Engineer: How does this antibody Fv sit on its target, a DUF7678 domain-containing protein from Bacillota?

Target: MWEKGSLLIEGTVVKYWVKHYEEPSEEYGIEGGRISKMELRIGGEVTLSYERGWGKEPEDEISQLAYAILMKKYN

Starting design: VH: QVQLVQSGAEVKKPGASVKVSCKAFGYTFTSYKMHWVRQAPGQGLEWVGWIIIPNGKTNYAQKFQGRVTMTRDTSISTAYMELSRLRSDDTAVYYCARVQAYYDSFGIWGQGTMVTVSS VL: DIQMTQSPSSVSASVGDRVTIACRASESVEDDLNWYQQRPGKAPQLLIYAASNLQSGVPSRFSGSGSGTDFTLTINSLQPEDFATYYCQQDFSAPFTFGGGTKLEIK

Backbone model:
């Protein structure tokens, strides 16, 4: 299941795309969870990319907060 | 009541710098990032860059990289754009624009500041 | 950079006509496509965001459609105040590029 949306964190719009499943997986899930794909963008810049493995880990505080929120919600 | 009010028109010579201000009214300045857009006379719109107001982080279009600086002063709810080493093709109206909540669309625009670069 | 191509560059129409304006992105921008109206000597104003969402205060005769690379702005039953220049813009990937504009003139 795909979820797309935005978060407003400390005055910054964070766009997100999350693909998640009903069952967790040690093979593809973030930390063995339900999320198989995640992308974050701030102002058109990719700040997090996961596609069955890390492409770009979140390095800024706003993206780290968005990641924590989405992990709690979907993972 | 939400509005952006920009500084007045400027005339500059090639090689000079210009600093345009954009004062925010009617909303929490730190809750939205600010974009800058320019328009040469008789031409289309061109994105210059953005600034994240609370932390000052910026992103500039490559064509302006090294010549543009965007800053803000949160104590007076004002954003700034400074363009250096001006040349005649920098003659344009410069706009500040605020995004919407949850969208990067430009819902609120300043009135524009004409910057004329001539010898 | 994602290039945005508008067509036509100008259109002449009468009050009451239906007009469509096309915008094409050089690569997918999903639904991250905005439309702006600009009257001469004025700042642009947001009409449509996220391809099809009507901005508050914009008349319902305006509508947007499309996704990916091909987008359309439609104005049903043109009014005198609709004669302006229209710009599309993607906000998917920086730089947030605009189309070249479509000037809508009274016939």
């Amino acid at each position: 299941m795909w979820e797309k949306g935005s978060l407003l964190i400390e005055g910054t719009v964070v766009k997100y795309w999350v693909k998640h499943y009903e069952e967790p997986s040690e093979e593809y899930g973030i930390e063995g969870g339900r999320i198989s794909k995640m992308e974050l963008r701030i102002g058109g810049e990719v700040t997090l990319s996961y596609e069955r493995g890390w492409g770009k880990e979140p390095e800024d505080e706003i993206s780290q907060l968005a990641y924590a929120i989405l992990m709690k919600k979907y993972n | 009541q939400v509005q952006l009010v920009q500084s007045g028109a400027e005339v500059k010579k090639p090689g000079a710098s210009v600093k345009v201000s954009c004062k925010a009214f009617g909303y929490t300045f730190t809750s939205y990032k600010m974009h800058w857009v320019r328009q040469a006379p008789g031409q289309g719109l061109e994105w210059v860059g953005w600034i994240i107001i609370p932390n000052g982080k910026t992103n500039y279009a490559q064509k302006f990289q090294g010549r543009v600086t965007m800053t803000r002063d949160t104590s007076i709810s004002t954003a700034y754009m400074e363009l250096s080493r001006l040349r005649s093709d920098d003659t344009a109206v410069y706009y500040c624009a605020r995004v919407q909540a949850y969208y990067d669309s430009f819902g609120i625009w300043g009135q524009g500041t004409m910057v004329t670069v001539s010898s | 950079d994602i290039q945005m191509t508008q067509s036509p560059s100008s259109v002449s129409a009468s009050v009451g006509d239906r007009v469509t304006i096309a915008c094409r992105a050089s690569e997918s921008v999903e639904d991250d496509l905005n439309w702006y109206q600009q009257r001469p000597g004025k700042a642009p104003q947001l009409l449509i965001y996220a391809a099809s969402n009507l901005q508050s205060g914009v008349p319902s005769r305006f509508s947007g459609s499309g996704s990916g690379t091909d987008f359309t702005l439609t104005i049903n039953s043109l009014q005198p105040e609709d004669f302006a220049t229209y710009y599309c813009q993607q906000d998917f990937s920086a730089p947030f590029t605009f189309g070249g504009g479509t000037k809508l003139e009274i016939k």

Analyst: It lies across the target's strands and adjoining loops. Numbered sequentially along each chain, VL Glu30 and Asp31 pair with target Lys4, while VL Asp32, VL Asp91 and VH Asp104 pair with target Lys15. VH Tyr102 lines target Ser6 to Leu8, and VH Trp50 and VL Phe96 meet the target's Gly43 loop. All structures and effects here are a model's predictions, plausible but unverified.

Engineer: What does VH P54F do?

Analyst: VH Pro54 grazes target Glu10. With phenylalanine, predicted affinity decreases, and no reliable pose emerges. Proline may help shape CDR-H2.

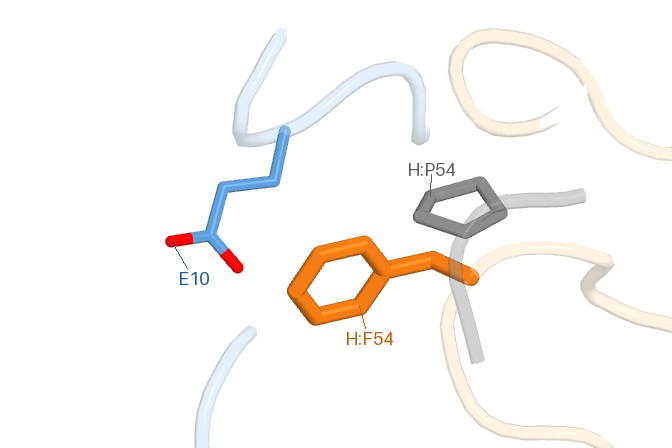
VH P54F near target Glu10, with the old side chain gray, the new one orange and target residues blue. Dashes in these pictures mark polar contacts in a single prediction; some don't hold up in repeat predictions, and the text doesn't count them.

Engineer: And VH Y103F?

Analyst: VH Tyr103 only brushes target Val13. The predicted effect is negative. The pose is uncertain, and that faint contact doesn't explain why the hydroxyl would matter.

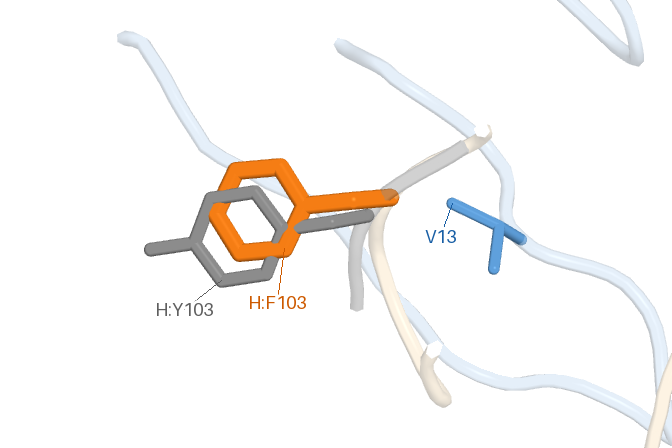
VH Y103F overlaid on the earlier pose, beside target Val13.

Engineer: What about VL D91E?

Analyst: VL Asp91 holds target Lys15 through a salt bridge and a backbone hydrogen bond. Glutamate is predicted to be harmful. Its placement is unclear, but since the charge is unchanged, the extra length probably fits poorly.

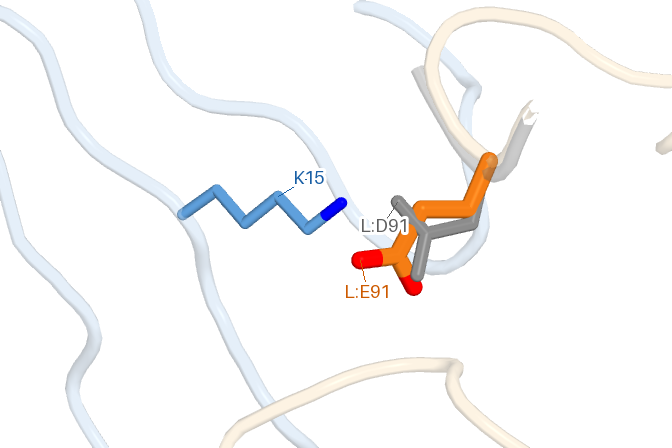
VL D91E overlaid on the earlier pose, beside target Lys15.

Engineer: Suppose VH Y102M and Y103F come together?

Analyst: VH Tyr102 rests against target Ser6, Leu7 and Leu8, with a backbone hydrogen bond to Ser6, while VH Tyr103 skims target Val13. This design is inferior by the score. It has no dependable pose, and because Y103F is unfavorable alone, methionine's share is unknown.

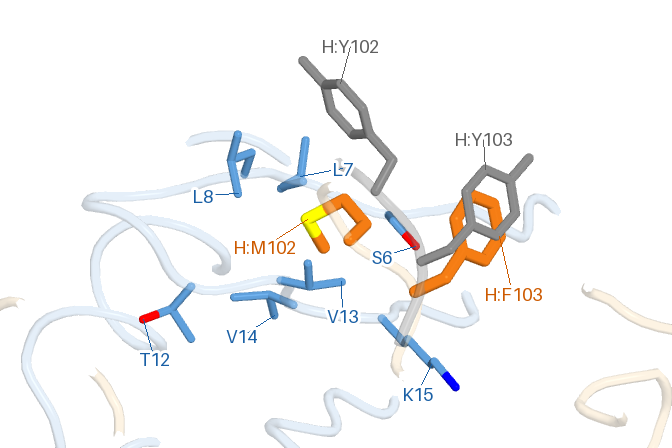
VH Y102M and Y103F on the earlier pose, with target Ser6 to Leu8 and Thr12 to Lys15.

Engineer: And VH Y102F alone?

Analyst: It replaces the same tyrosine along target Ser6 to Leu8. Predicted affinity is lower, so the start remains the best design so far. The new contacts are uncertain, but the ring survives, suggesting that the hydroxyl contributes.

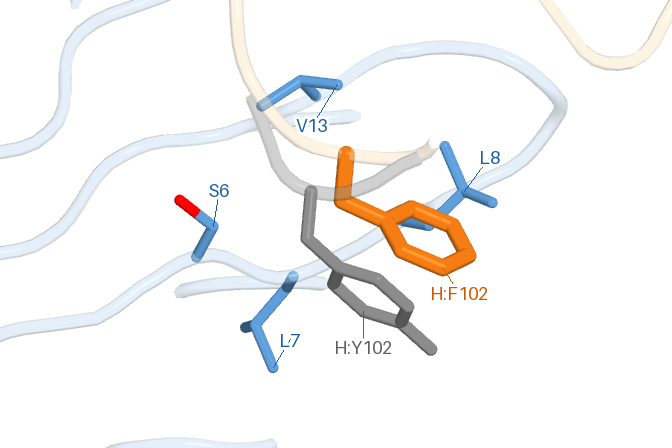
VH Y102F on the earlier pose, with target Ser6, Leu7, Leu8 and Val13.

Engineer: How does VL E30W fare?

Analyst: VL Glu30 forms a salt bridge with target Lys4 and lies against target Trp17, hydrogen-bonding to it. Predicted affinity increases, and the edit is carried forward. Tryptophan packs against Lys4 and Trp17, whose hydrocarbon stem and aromatic ring probably suit a broad ring. Elsewhere, VL Asp32 gains a salt bridge to target Lys4, and VH Trp50 meets target Glu45.

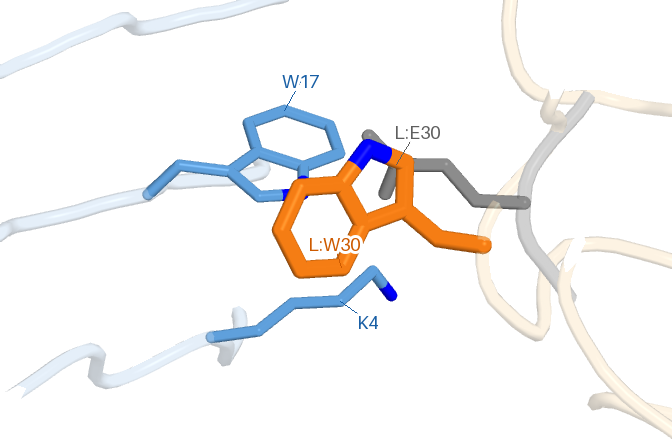
VL E30W with target Lys4 and Trp17.

Engineer: What if that position then takes VL W30D?

Analyst: VL Trp30 covers target Lys4 and Trp17. With aspartate, predicted affinity is far lower. No pose is trustworthy, but a short acid presumably cannot replace the ring's surface, even near a lysine.

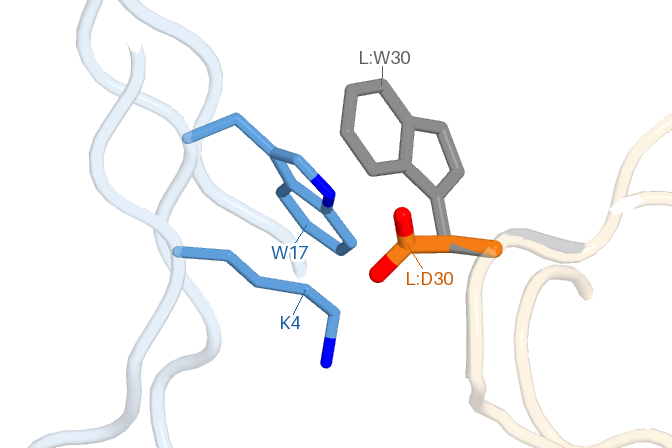
VL W30D on the earlier pose, with target Lys4 and Trp17.

Engineer: What happens with VH N59H?

Analyst: VH Asn59 touches target Glu45 and hydrogen-bonds to it. Predicted affinity is about the same, so asparagine stays. Histidine makes the same contacts, suggesting that either hydrogen-bond donor serves.

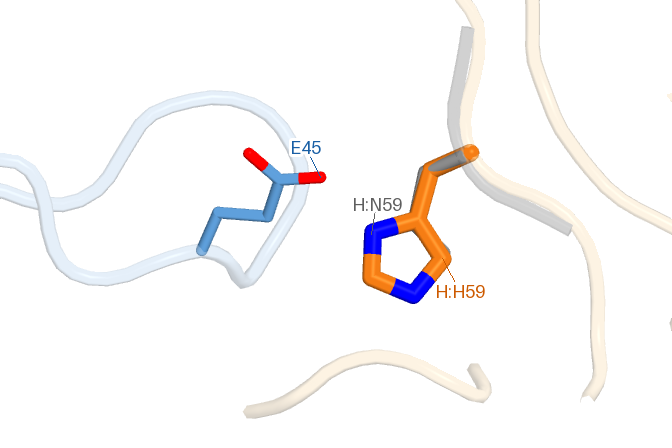
VH N59H with target Glu45.

Engineer: And VH V99N?

Analyst: VH Val99, in CDR-H3, has no lasting target contact. The predicted effect is positive, making this the best design so far. Asparagine just reaches target Val13, and VH Lys33 now rests on target Gly43. The benefit may be indirect, through loop positioning.

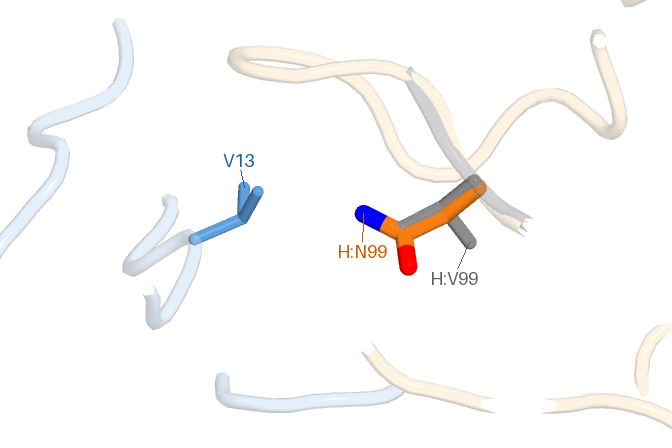
VH V99N with target Val13.

Engineer: How about VH Y32T with VL D91Y?

Analyst: VH Tyr32 grazes target Gly11, and VL Asp91 pairs with target Lys15. Together the edits are predicted to be very harmful, leaving no reliable pose. Replacing the lysine's acidic partner with a bulky ring is a plausible cause, though neither edit is isolated.

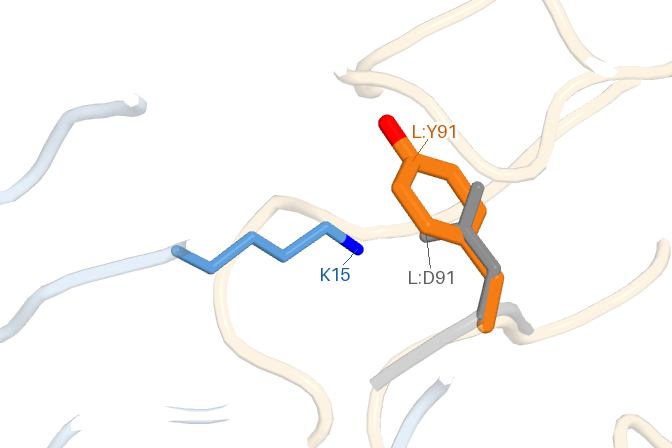
VL D91Y on the earlier pose, with target Lys15.

Engineer: And VH Y103M with VL D32V?

Analyst: VH Tyr103 brushes target Val13. VL Asp32 forms salt bridges with target Lys4 and Lys15, also packing against the latter. Predicted affinity decreases sharply, and the pose is unresolved. Losing the ring, putting a nonpolar group beside the lysines, or both could be responsible.

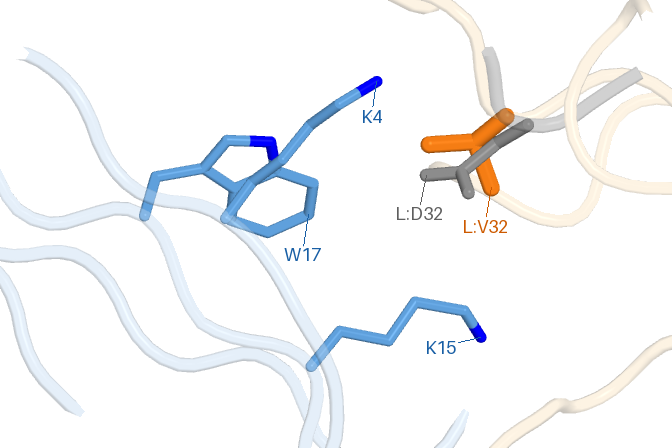
VL D32V with target Lys4, Lys15 and Trp17.

Engineer: What does VH P54F do in the current background?

Analyst: Here VH Pro54 makes no persistent target contact. The design is inferior by the score. Phenylalanine makes none either, so contacts don't explain it; a structural role for proline would fit both backgrounds.

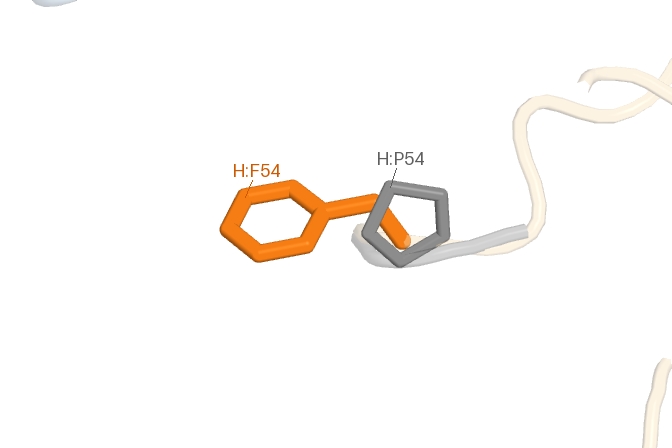
VH P54F, with no target residue near enough to draw.

Engineer: What about VH W50L?

Analyst: VH Trp50 lies against target Gly43 and Glu45 and hydrogen-bonds to the Gly43 backbone. The predicted effect is strongly negative. Leucine cannot be placed reliably, but it lacks the broad ring and its NH donor, which likely suit the exposed backbone of a glycine loop.

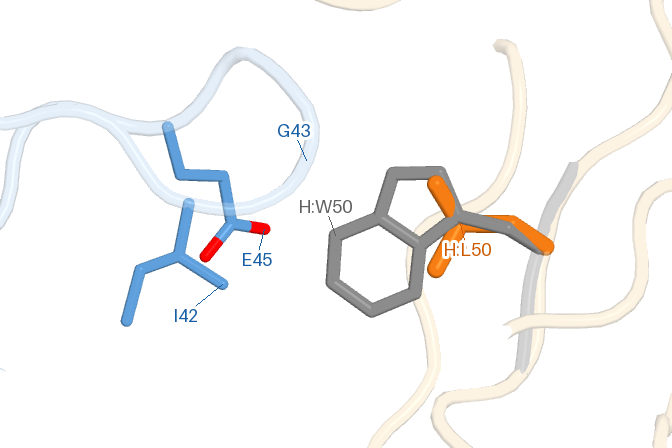
VH W50L on the earlier pose, with target Ile42, Gly43 and Glu45.

Engineer: Suppose VH K57Y accompanies VL F96T?

Analyst: VH Lys57 forms a salt bridge with target Glu45, and VL Phe96 covers target Gly43 and Gly44. Predicted affinity is much lower. The tyrosine merely skims target Asp60, and the threonine has no stable contact. VL Ala94 gains packing with target Glu45, but VH Trp50 loses it, and VH Lys33 leaves target Gly43. Either edit could loosen the hold on this loop.

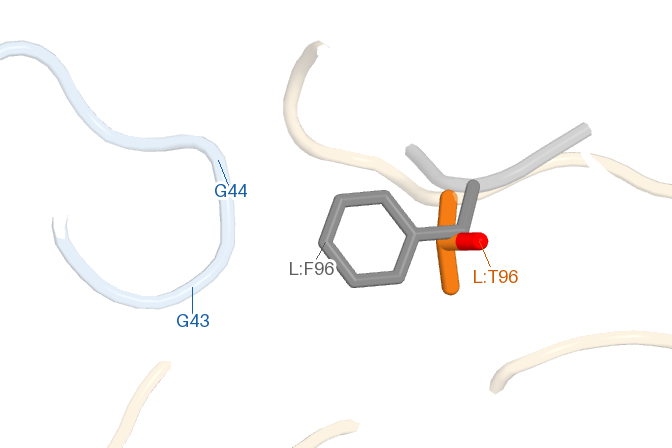
VL F96T with target Gly43 and Gly44.

Engineer: And VH K33A with VL D32T?

Analyst: VH Lys33 rests on target Gly43, while VL Asp32 bridges target Lys4 and Lys15. This design is far superior by the score, and both edits are kept. Alanine has no steady contact, threonine packs against Lys15 without the salt bridges, and VH Asp104 loses its packing on that lysine. These losses don't explain the gain. Perhaps burying fewer charges costs less, but neither edit can be credited alone.

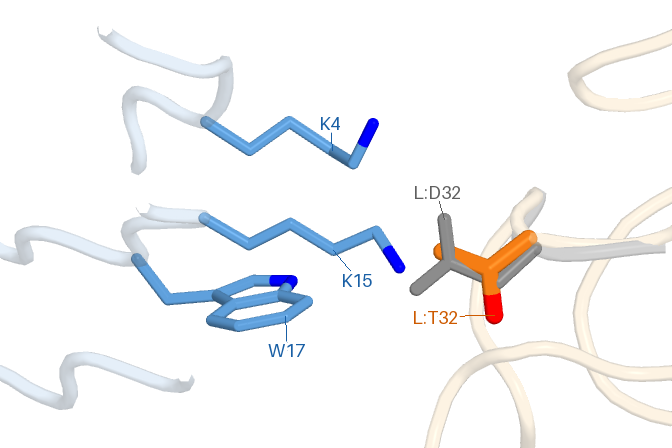
VL D32T with target Lys4, Lys15 and Trp17.

Engineer: What follows from VH N99D?

Analyst: VH Asn99 lightly touches target Val13. Predicted affinity decreases greatly. Aspartate touches it just as lightly, so contacts offer no answer. With the shape nearly unchanged, a poorly accommodated charge is a likely cause.

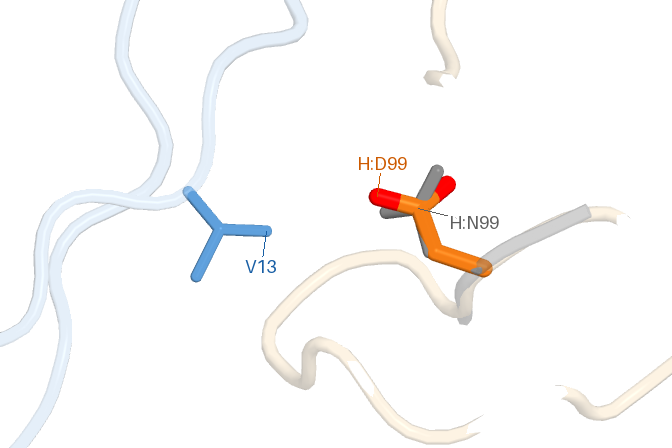
VH N99D with target Val13.

Engineer: And VH S31Q?

Analyst: VH Ser31 grazes target Gly11. The predicted effect is roughly neutral, and serine stays. Glutamine also grazes Gly11, suggesting a tolerant position at the rim.

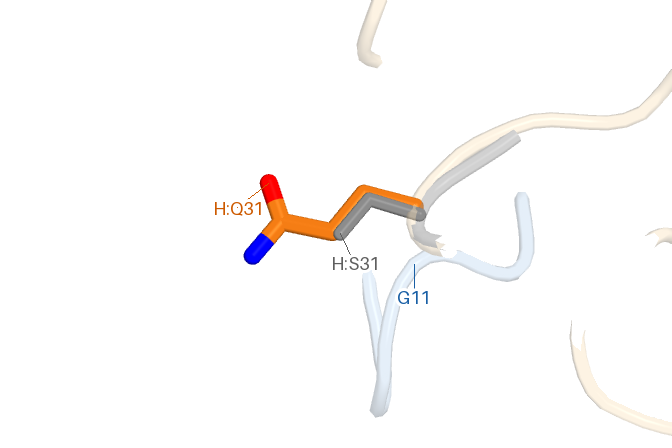
VH S31Q with target Gly11.

Engineer: How does VL F92Q fare?

Analyst: VL Phe92 sits against target Trp17 and Arg41, with a backbone hydrogen bond to Arg41. The edit is predicted to be harmful. Glutamine keeps those contacts, while VL Asp31 gains packing on target Lys4 and VL Thr32 loses it on target Lys15. An aromatic face probably suits the flat groups of tryptophan and arginine better.

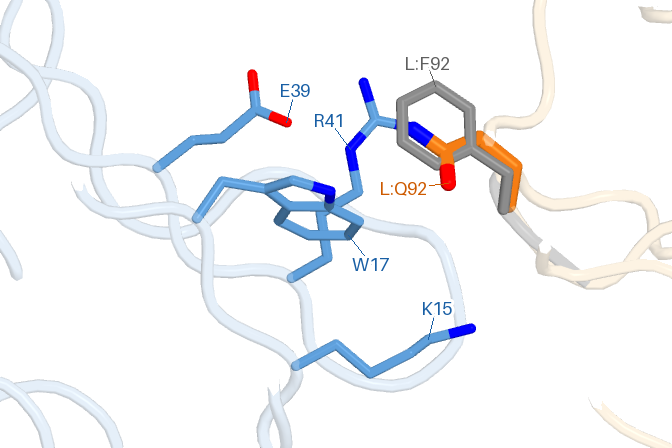
VL F92Q with target Lys15, Trp17, Glu39 and Arg41.

Engineer: Which design is best overall?

Analyst: The one carrying VH K33A and V99N with VL E30W and D32T. Its predicted affinity is far higher than the start's, and its interface is modelled with confidence.

Its sequence: VH: QVQLVQSGAEVKKPGASVKVSCKAFGYTFTSYAMHWVRQAPGQGLEWVGWIIIPNGKTNYAQKFQGRVTMTRDTSISTAYMELSRLRSDDTAVYYCARNQAYYDSFGIWGQGTMVTVSS VL: DIQMTQSPSSVSASVGDRVTIACRASESVWDTLNWYQQRPGKAPQLLIYAASNLQSGVPSRFSGSGSGTDFTLTINSLQPEDFATYYCQQDFSAPFTFGGGTKLEIK

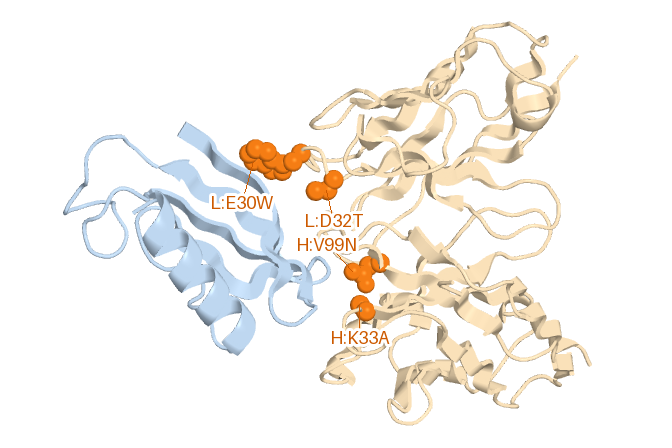
The whole final complex, with the target pale blue, the binder pale orange and side chains that differ from the start as orange spheres.

Engineer: What does this target want from a binder?

Analyst: The predictions favor aromatic side chains: VL Trp30 against target Trp2, Lys4 and Trp17, VL Phe92 against target Trp17 and Arg41, and VH Tyr102 along target Ser6 to Leu8. VH Trp50 and VL Phe96 cover the target's glycine loop, where VL Ala94 bonds backbone to backbone with Gly44.

Polar partners complete the modelled interface. VL Asp31 pairs with target Lys4, VL Asp91 and VH Asp104 with target Lys15, and VH Lys57 and a donor at VH 59 with target Glu45. More salt bridges are not always favored: VL Thr32 with VH Ala33 outranks the charged pair, and VH 99 does best with neutral asparagine.

The predictions argue against an acid at VL 30 or VH 99, lengthening VL Asp91, swapping VH Pro54 for phenylalanine, removing the hydroxyl of VH Tyr102 or Tyr103, and giving up the rings of VH Trp50 or VL Phe92.